# Mutations in a nanobody designed against peptidyl-tRNA hydrolase

The target is a eumetazoan peptidyl-tRNA hydrolase: MAALVQYVVLRKDLQTGLGWPLGALIAQACHAATAVIHLHYEHPNTRAYLQQLDSMHKVVLEVADELTLTSLSETLNQAGIDHKLWMEQPENIATCIALRPYVKEEVHKYVKKFKLMK

The starting nanobody, numbered sequentially rather than by an antibody scheme, is: DVQLVESGGGLVQAGGSLRLSCAASGFTFSSSTMYWGRQAPGKGREWVSGIGPNSGGAAYASSVKGRFTISRDNAKNTLYLQMNNLKPEDTALYYCARYEFYGGLLTAYWGQGTQVTVSS

Backbone model:
């Protein structure tokens, strides 16, 4: 569905600061995206998103550090925007946020300042 | 066998400084991402800081950014944590950790830790 998108926000400093390999970074996004879909499986937008198995859209954005990521999660919590903040175990490191599927215009203002993950 | 031995902890007044060391052996230190974590009484472990392989960059938990500095000396196989402007909430057992990535999974190896107590 072109109208539904899943935003994923990943900490860039895991790569640039901690030297995490690409596979570990991709796993964080997969963890968060899988978890948020499960948590909000019954939401109509999640169900509609999942019915388009050949045309799902995700946008992967980057943030510079942990504070920016956790501040975003707090903002989303206060706005009632459904998301998952992934905490990588065993160290309990905040790594990634995934929103459930939304119409882009409903959530754009919360993520518009972040760049695409490169 | 991997060994991680922390030292440099102690009792310090709020506003003070300490420098922690972690002596590492049993693996190629220079190619490993190294971490400091801490555990306060009755709480779960908290990630504090990490430093990438070689002369890699560093990352910090928001609670310590600007006050703590992680560094490494690859010639001495030693990891450091300079802790400045210490606060009572920094009181914890501090440990160093080595992460190993296997198939996208993190596997951590831990030291025994060194106690830091910050009095008000």
């Amino acid at each position: 569905m072109a109208a539904l998108v899943q935003y994923v926000v990943l900490r860039k400093d895991l790569q640039t600061g901690l030297g995490w390999p690409l596979g570990a970074l991709i796993a964080q996004a997969c963890h968060a995206a899988t978890a948020v879909i499960h948590l909000h499986y019954e939401h109509p937008n999640t169900r509609a998103y999942l019915q388009q198995l050949d045309s799902m859209h995700k946008v992967v954005l980057e943030v510079a550090d942990e504070l920016t990521l956790t501040s975003l999660s707090e903002t989303l919590n206060q706005a009632g925007i459904d998301h998952k903040l992934w905490m990588e175990q065993p160290e309990n490191i905040a790594t990634c946020i995934a929103l459930r599927p939304y119409v882009k215009e409903e959530v754009h203002k919360y993520v518009k300042k972040f760049k695409l993950m490169k | 066998d991997v060994q991680l031995v922390e030292s440099g902890g102690g009792l310090v007044q709020a506003g003070g400084s300490l420098r922690l060391s972690c002596a590492a052996s049993g693996f190629t230190f220079s190619s490993s991402t190294m971490y400091w974590g801490r555990q306060a009484p009755g709480k779960g472990r908290e990630w504090v800081s990490g430093i990438g392989p070689n002369s890699g960059g560093a990352a910090y938990a928001s609670s310590v950014k600007g006050r703590f500095t992680i560094s490494r000396d690859n010639a001495k196989n030693t990891l450091y944590l300079q802790m400045n402007n210490l606060k009572p909430e920094d009181t914890a057992l501090y440990y160093c950790a080595r992460y190993e990535f296997y198939g996208g999974l993190l596997t951590a190896y831990w030291g025994q830790g060194t106690q830091v107590t910050v009095s008000s």

All structures and outcomes described here are computed predictions, and none has been confirmed by experiment.

1. The mutation F101M, in CDR3, makes the starting design a poorer predicted binder. The binder's F101 rests against W20, P21 and A24 of the target, whereas the methionine variant cannot be placed with confidence. A broad, rigid ring probably covers this nonpolar patch better than a flexible chain does. The starting design remains the running best.

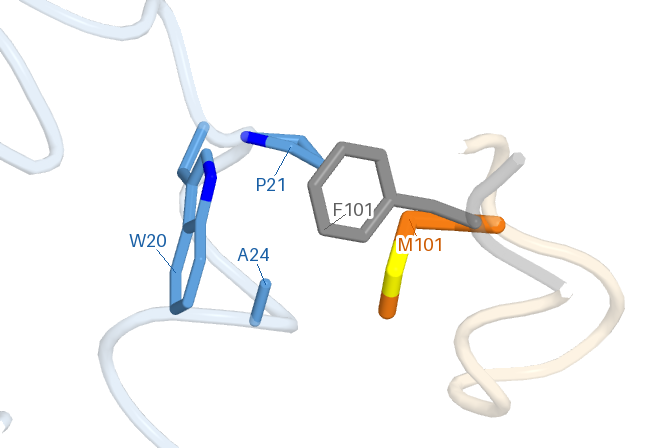
F101M beside target W20, P21 and A24, with the old side chain in gray, the new one in orange and the target's residues in blue. Dashes in these pictures mark polar contacts in a single prediction; some don't hold up in repeat predictions, and the text doesn't count them.

2. With A58G in CDR2, the candidate is a better predicted binder and becomes the running best. Alanine and glycine alike only graze target G17, and the gains lie elsewhere. The binder's S55 now sits against G17 and hydrogen-bonds to its backbone, while framework S62 adds a hydrogen bond to target E66. Glycine's greater backbone freedom may let CDR2 settle more closely on the target.

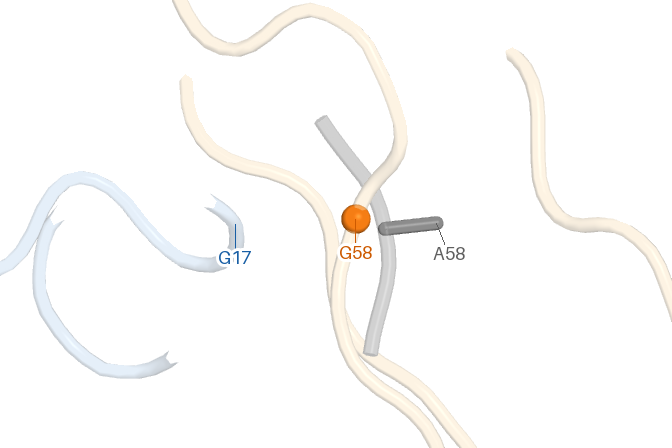
A58G beside target G17.

3. G52I, also in CDR2, gives a poorer predicted binder and is not kept. The binder's G52 forms a backbone-to-backbone hydrogen bond with target G17, which isoleucine trades for packing against target L18. Binder T33 and S55 also lose their bonds to the target backbone, although framework R45 and W47 gain contacts with target E91. The branched side chain seems to hold apart main chains that must be close to bond.

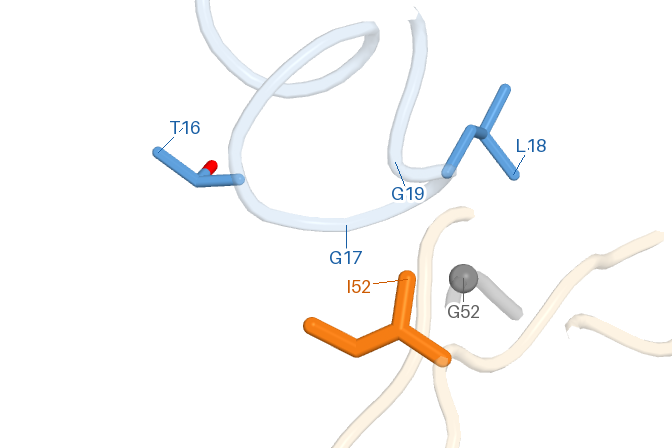
G52I with target T16, G17, L18 and G19.

4. The CDR3 mutation L105Q leaves predicted binding about the same, and the running best keeps its leucine. Neither residue makes a lasting contact with the target, which may be why the change from a nonpolar to a polar side chain matters so little.

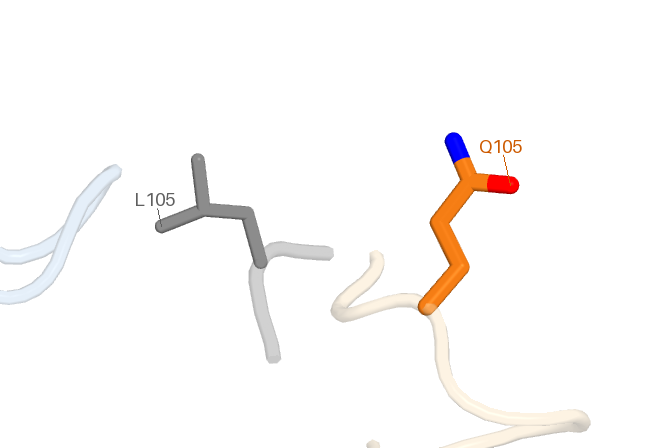
L105Q, with the old binder laid onto the new pose and no target residue near enough to draw.

5. S55D and A59E together, both in CDR2, yield a far poorer predicted binder, and neither is retained. In the running best, S55 bonds to the backbone of target G17, and A59 lies against target D13 and L18. The candidate has no reliable pose to compare with these contacts. Repulsion between the new glutamate and target D13 is plausible, as is a cost for burying either carboxylate, but the effects of the mutations cannot be separated.

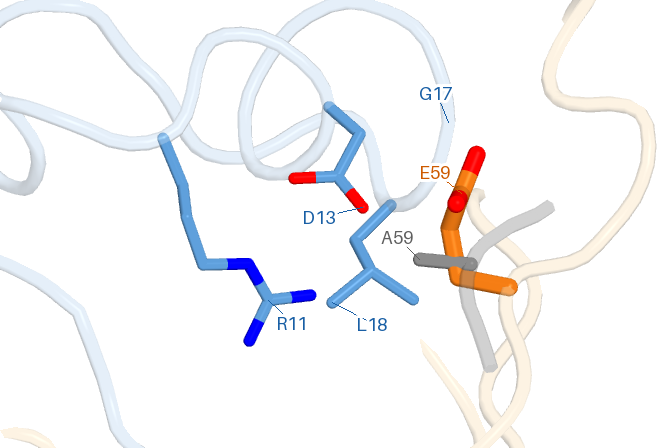
A59E with target R11, D13, G17 and L18.

6. Y99R, in CDR3, produces a better predicted binder and is carried forward. Tyrosine simply leans on target E91, whereas arginine keeps that contact and forms salt bridges with target E88 and E91. The binder's Y35 also gains a hydrogen bond to E91, while its S62 loses hydrogen bonding to target E66. A long, positive side chain suits this acidic patch and probably accounts for the gain over tyrosine, though that does not make charge a requirement here.

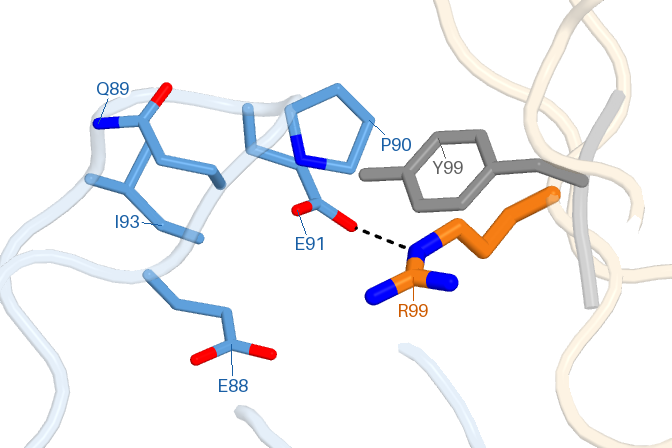
Y99R with target E88, Q89, P90, E91 and I93.

7. A candidate combining G52T and A59F in CDR2 is a far poorer predicted binder, so the running best stands. Both mutations enlarge small residues that lie close to the target: G52 bonds to the backbone of target G17, and A59 fits against target D13 and L18. Crowding is a reasonable inference, but the variant's placement is uncertain and either mutation could be responsible.

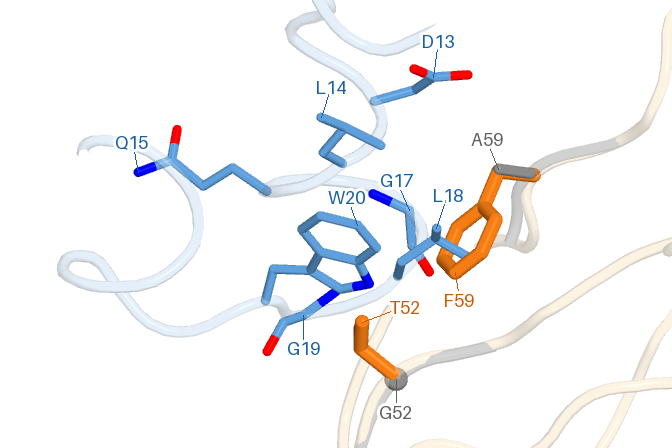
A59F and G52T, laid onto the earlier design's pose, with target residues including D13, G17, L18 and W20.

8. After L106I in CDR3, the nanobody is a better predicted binder, and this candidate becomes the running best. Leucine touches target P90, whereas isoleucine has no consistent partner on the target in this candidate. The contacts do not explain the improvement.

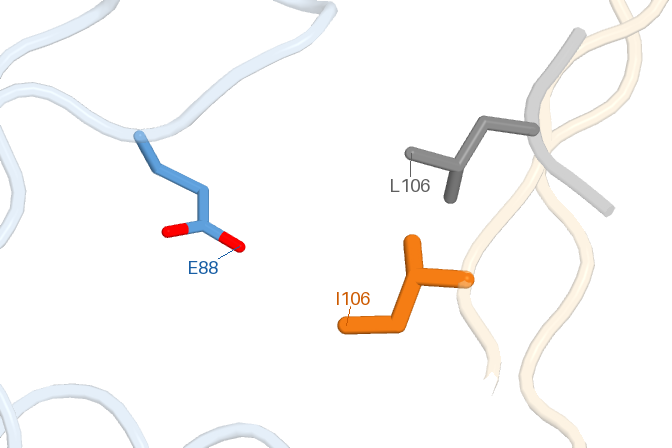
L106I near target E88, with the old binder laid onto the new pose.

9. The CDR2 mutation A59K makes a poorer predicted binder, and alanine stays. Lysine preserves the packing against target D13 and L18, reaches G17 and adds a salt bridge to D13. However, binder G52 and S55 lose their bonds to the backbone of target G17 and T16, respectively, and framework K65 loses its salt bridge to target D65. The long side chain appears to disturb more than its charge repays. Since the candidates bearing glutamate or phenylalanine here also fare badly, small size may be what matters at position 59.

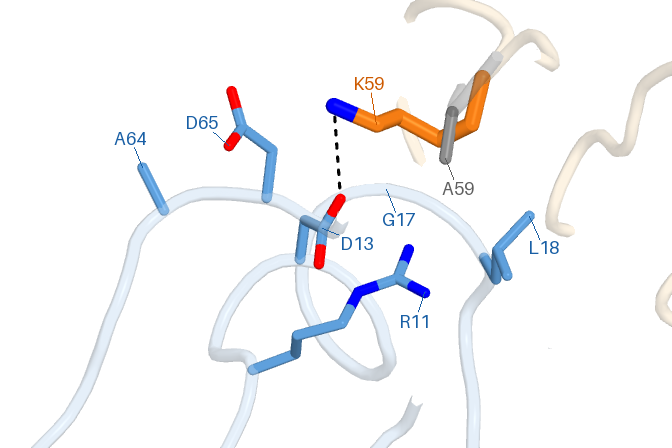
A59K with target R11, D13, G17, L18, A64 and D65.

10. Pairing T33W in CDR1 with G58T in CDR2 results in a poorer predicted binder, and both are set aside. Tryptophan keeps T33's hydrogen bond to the backbone of target L18, bonds to G19 as well and meets P21. The pose shifts, and the backbones of binder G57 and T58 take over from G52 in bonding to target G17. The binder's Y35 loses its hydrogen bonds to target W20 and E91. The local gains apparently fail to offset the rearrangement, which cannot be assigned to either mutation alone.

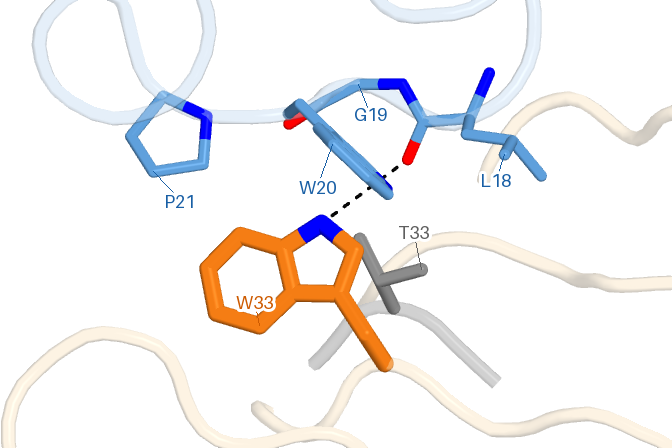
T33W with target L18, G19, W20 and P21.

11. With Y35L in CDR1, the candidate is a far poorer predicted binder, and the tyrosine is retained. Y35 hydrogen-bonds to target W20 and E91 and also packs against E91. Leucine keeps only the packing, and binder S55 loses its bond to the backbone of target T16. The site seems to call for the reach and polar tip of tyrosine, which a shorter hydrocarbon cannot supply.

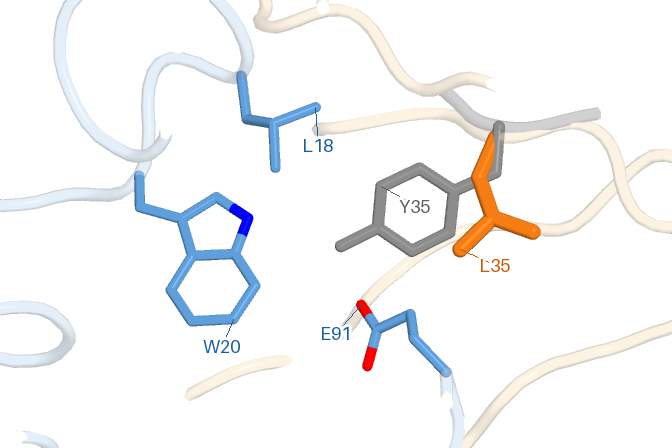
Y35L with target L18, W20 and E91.

12. G50P, in CDR2, turns the running best into a far poorer predicted binder and is dropped. Glycine only brushes target G17 and L18, and no trustworthy pose emerges for the proline variant. With so little direct contact to lose, the cause may lie within the nanobody, since proline restricts the backbone and removes an amide hydrogen, which could distort CDR2.

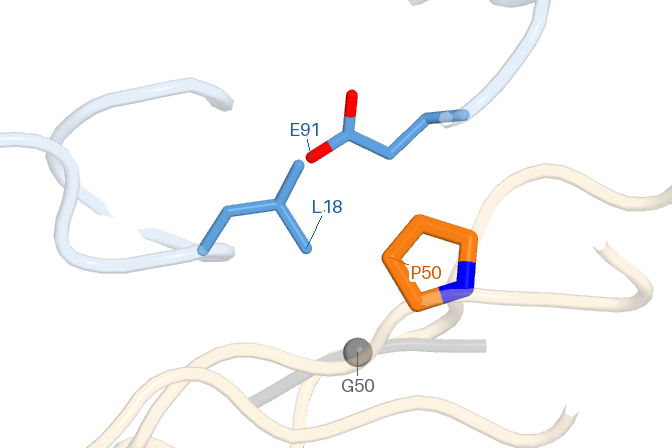
G50P with target L18 and E91.

13. G56N in CDR2 and R99A in CDR3 together give a predicted binder about equal to the running best, which stays as it is. Position 56 makes only glancing contact with target T16 before and after. Alanine gives up the salt bridges to target E88 and E91, and binder Y35 loses its bond to E91. In exchange, binder S62 regains hydrogen bonding to target E66, and binder I106 settles against target W20. These gains may balance the losses, and the arginine is dispensable at least in the company of G56N.

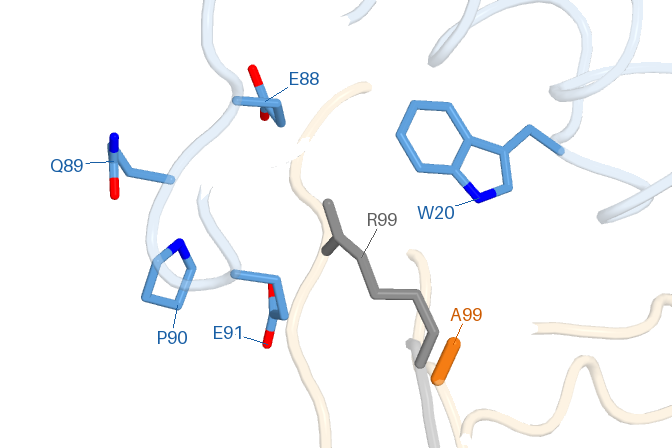
R99A with target W20, E88, Q89, P90 and E91.

14. The candidate bearing T33N in CDR1 is a poorer predicted binder and is not taken further. Like threonine, asparagine bonds to the backbone of target L18, and it also reaches that of G19. Elsewhere, binder Y35 loses contact with target E91, while framework W47 leaves target L18 and gains bonds to E66 and E91. As in the candidate containing T33W, an added bond to G19 comes with losses at Y35, suggesting that threonine better preserves the surrounding fit.

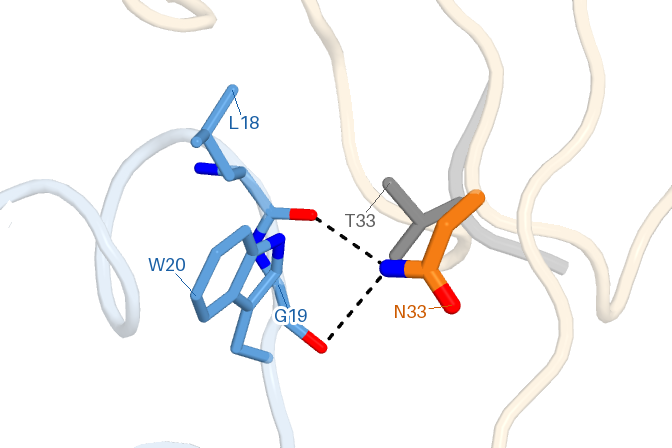
T33N with target L18, G19 and W20.

15. R99L, in CDR3, gives a far poorer predicted binder, so the running best is unchanged. Leucine still touches target E91 but cannot form arginine's salt bridges. Binder Y35 loses its bond to E91, and framework W47 loses its packing on target L18 and E91, although W47 and S62 gain bonds to target E66. Lost charge alone is an unlikely explanation, because the alanine candidate holds level. Leucine may instead press nonpolar bulk against a carboxylate and unsettle the packing nearby.

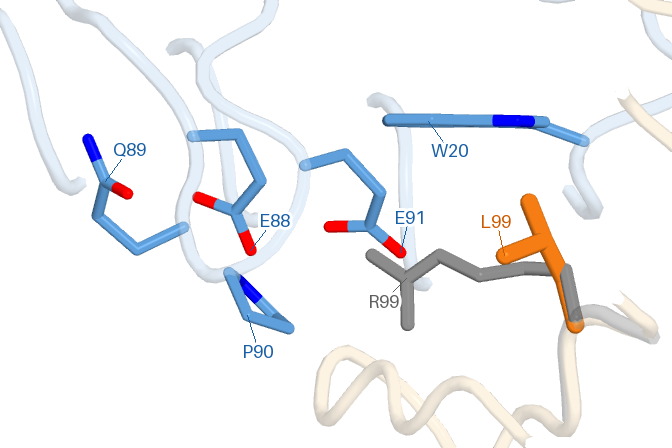
R99L with target W20, E88, Q89, P90 and E91.

16. S55T in CDR2 combined with R99V in CDR3 makes a better predicted binder, and both mutations are kept. Serine bonds to the backbone of target T16, G17 and G19, whereas threonine keeps only the G17 bond and extends its packing from G17 to T16. Valine has no steady contact with the target. As in the alanine candidate, binder Y35 loses its bond to target E91, binder S62 bonds to target E66, and binder I106 meets target W20. A short residue at 99 may permit this arrangement while threonine's methyl group adds packing, but neither mutation is tested alone.

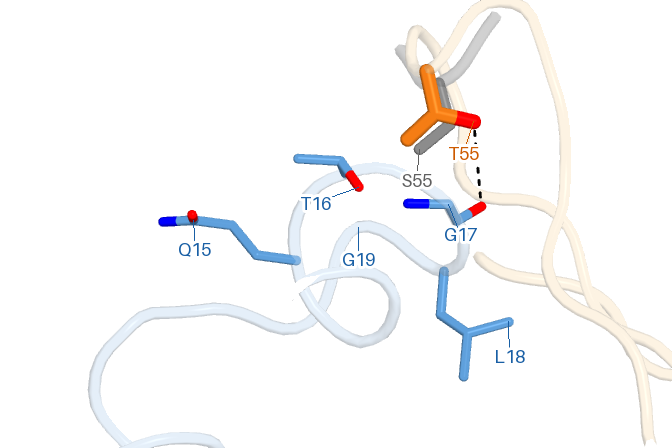
S55T with target Q15, T16, G17, L18 and G19.

Candidate 16 is the best overall. It differs from the starting design by S55T, A58G, Y99V and L106I, and is a far better predicted binder with a confidently modelled interface. Its sequence is: DVQLVESGGGLVQAGGSLRLSCAASGFTFSSSTMYWGRQAPGKGREWVSGIGPNTGGGAYASSVKGRFTISRDNAKNTLYLQMNNLKPEDTALYYCARVEFYGGLITAYWGQGTQVTVSS

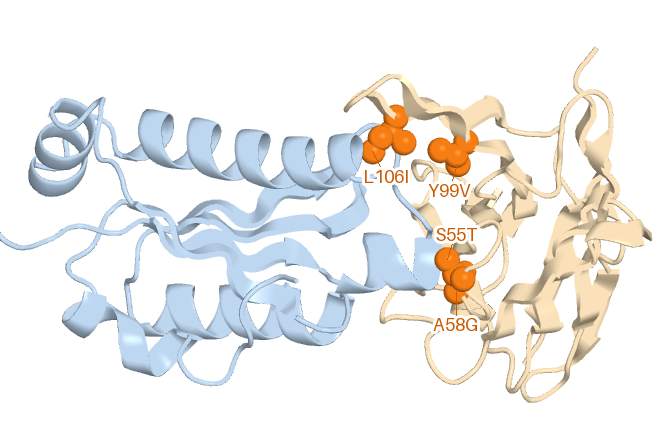
The whole final complex, with the target in pale blue, the binder in pale orange and the side chains that differ from the start as orange spheres.

The predictions favor a binder that lies close against the target's backbone around T16, G17 and L18. On the binder, that means threonine at 33, glycine at 52 and a small hydroxyl-bearing residue at 55 to make the hydrogen bonds, supported by glycines at 50 and 58 and alanine at 59. They also favor tyrosine at 35, bonded to target W20, and phenylalanine at 101 over target W20, P21 and A24, with isoleucine at 106 beside it. The framework contributes through W47 on target L18, E91 and I93, S62 on target E66 and L67, K65 on target D65 and W110 on target E91, though no mutation tests these positions.

At binder position 99, the predictions accept either an arginine that pairs with target E88 and E91 or, alongside the accompanying CDR2 mutations, a short side chain that stays clear of them. They disfavor leucine at 99, proline at 50, added bulk at 52 or 59, acidic residues at 55 and 59 together, and the aliphatic replacements tried at 35 and 101. Against this target, a new hydrogen bond or salt bridge is no assurance of better predicted binding and has to be weighed against the contacts it displaces.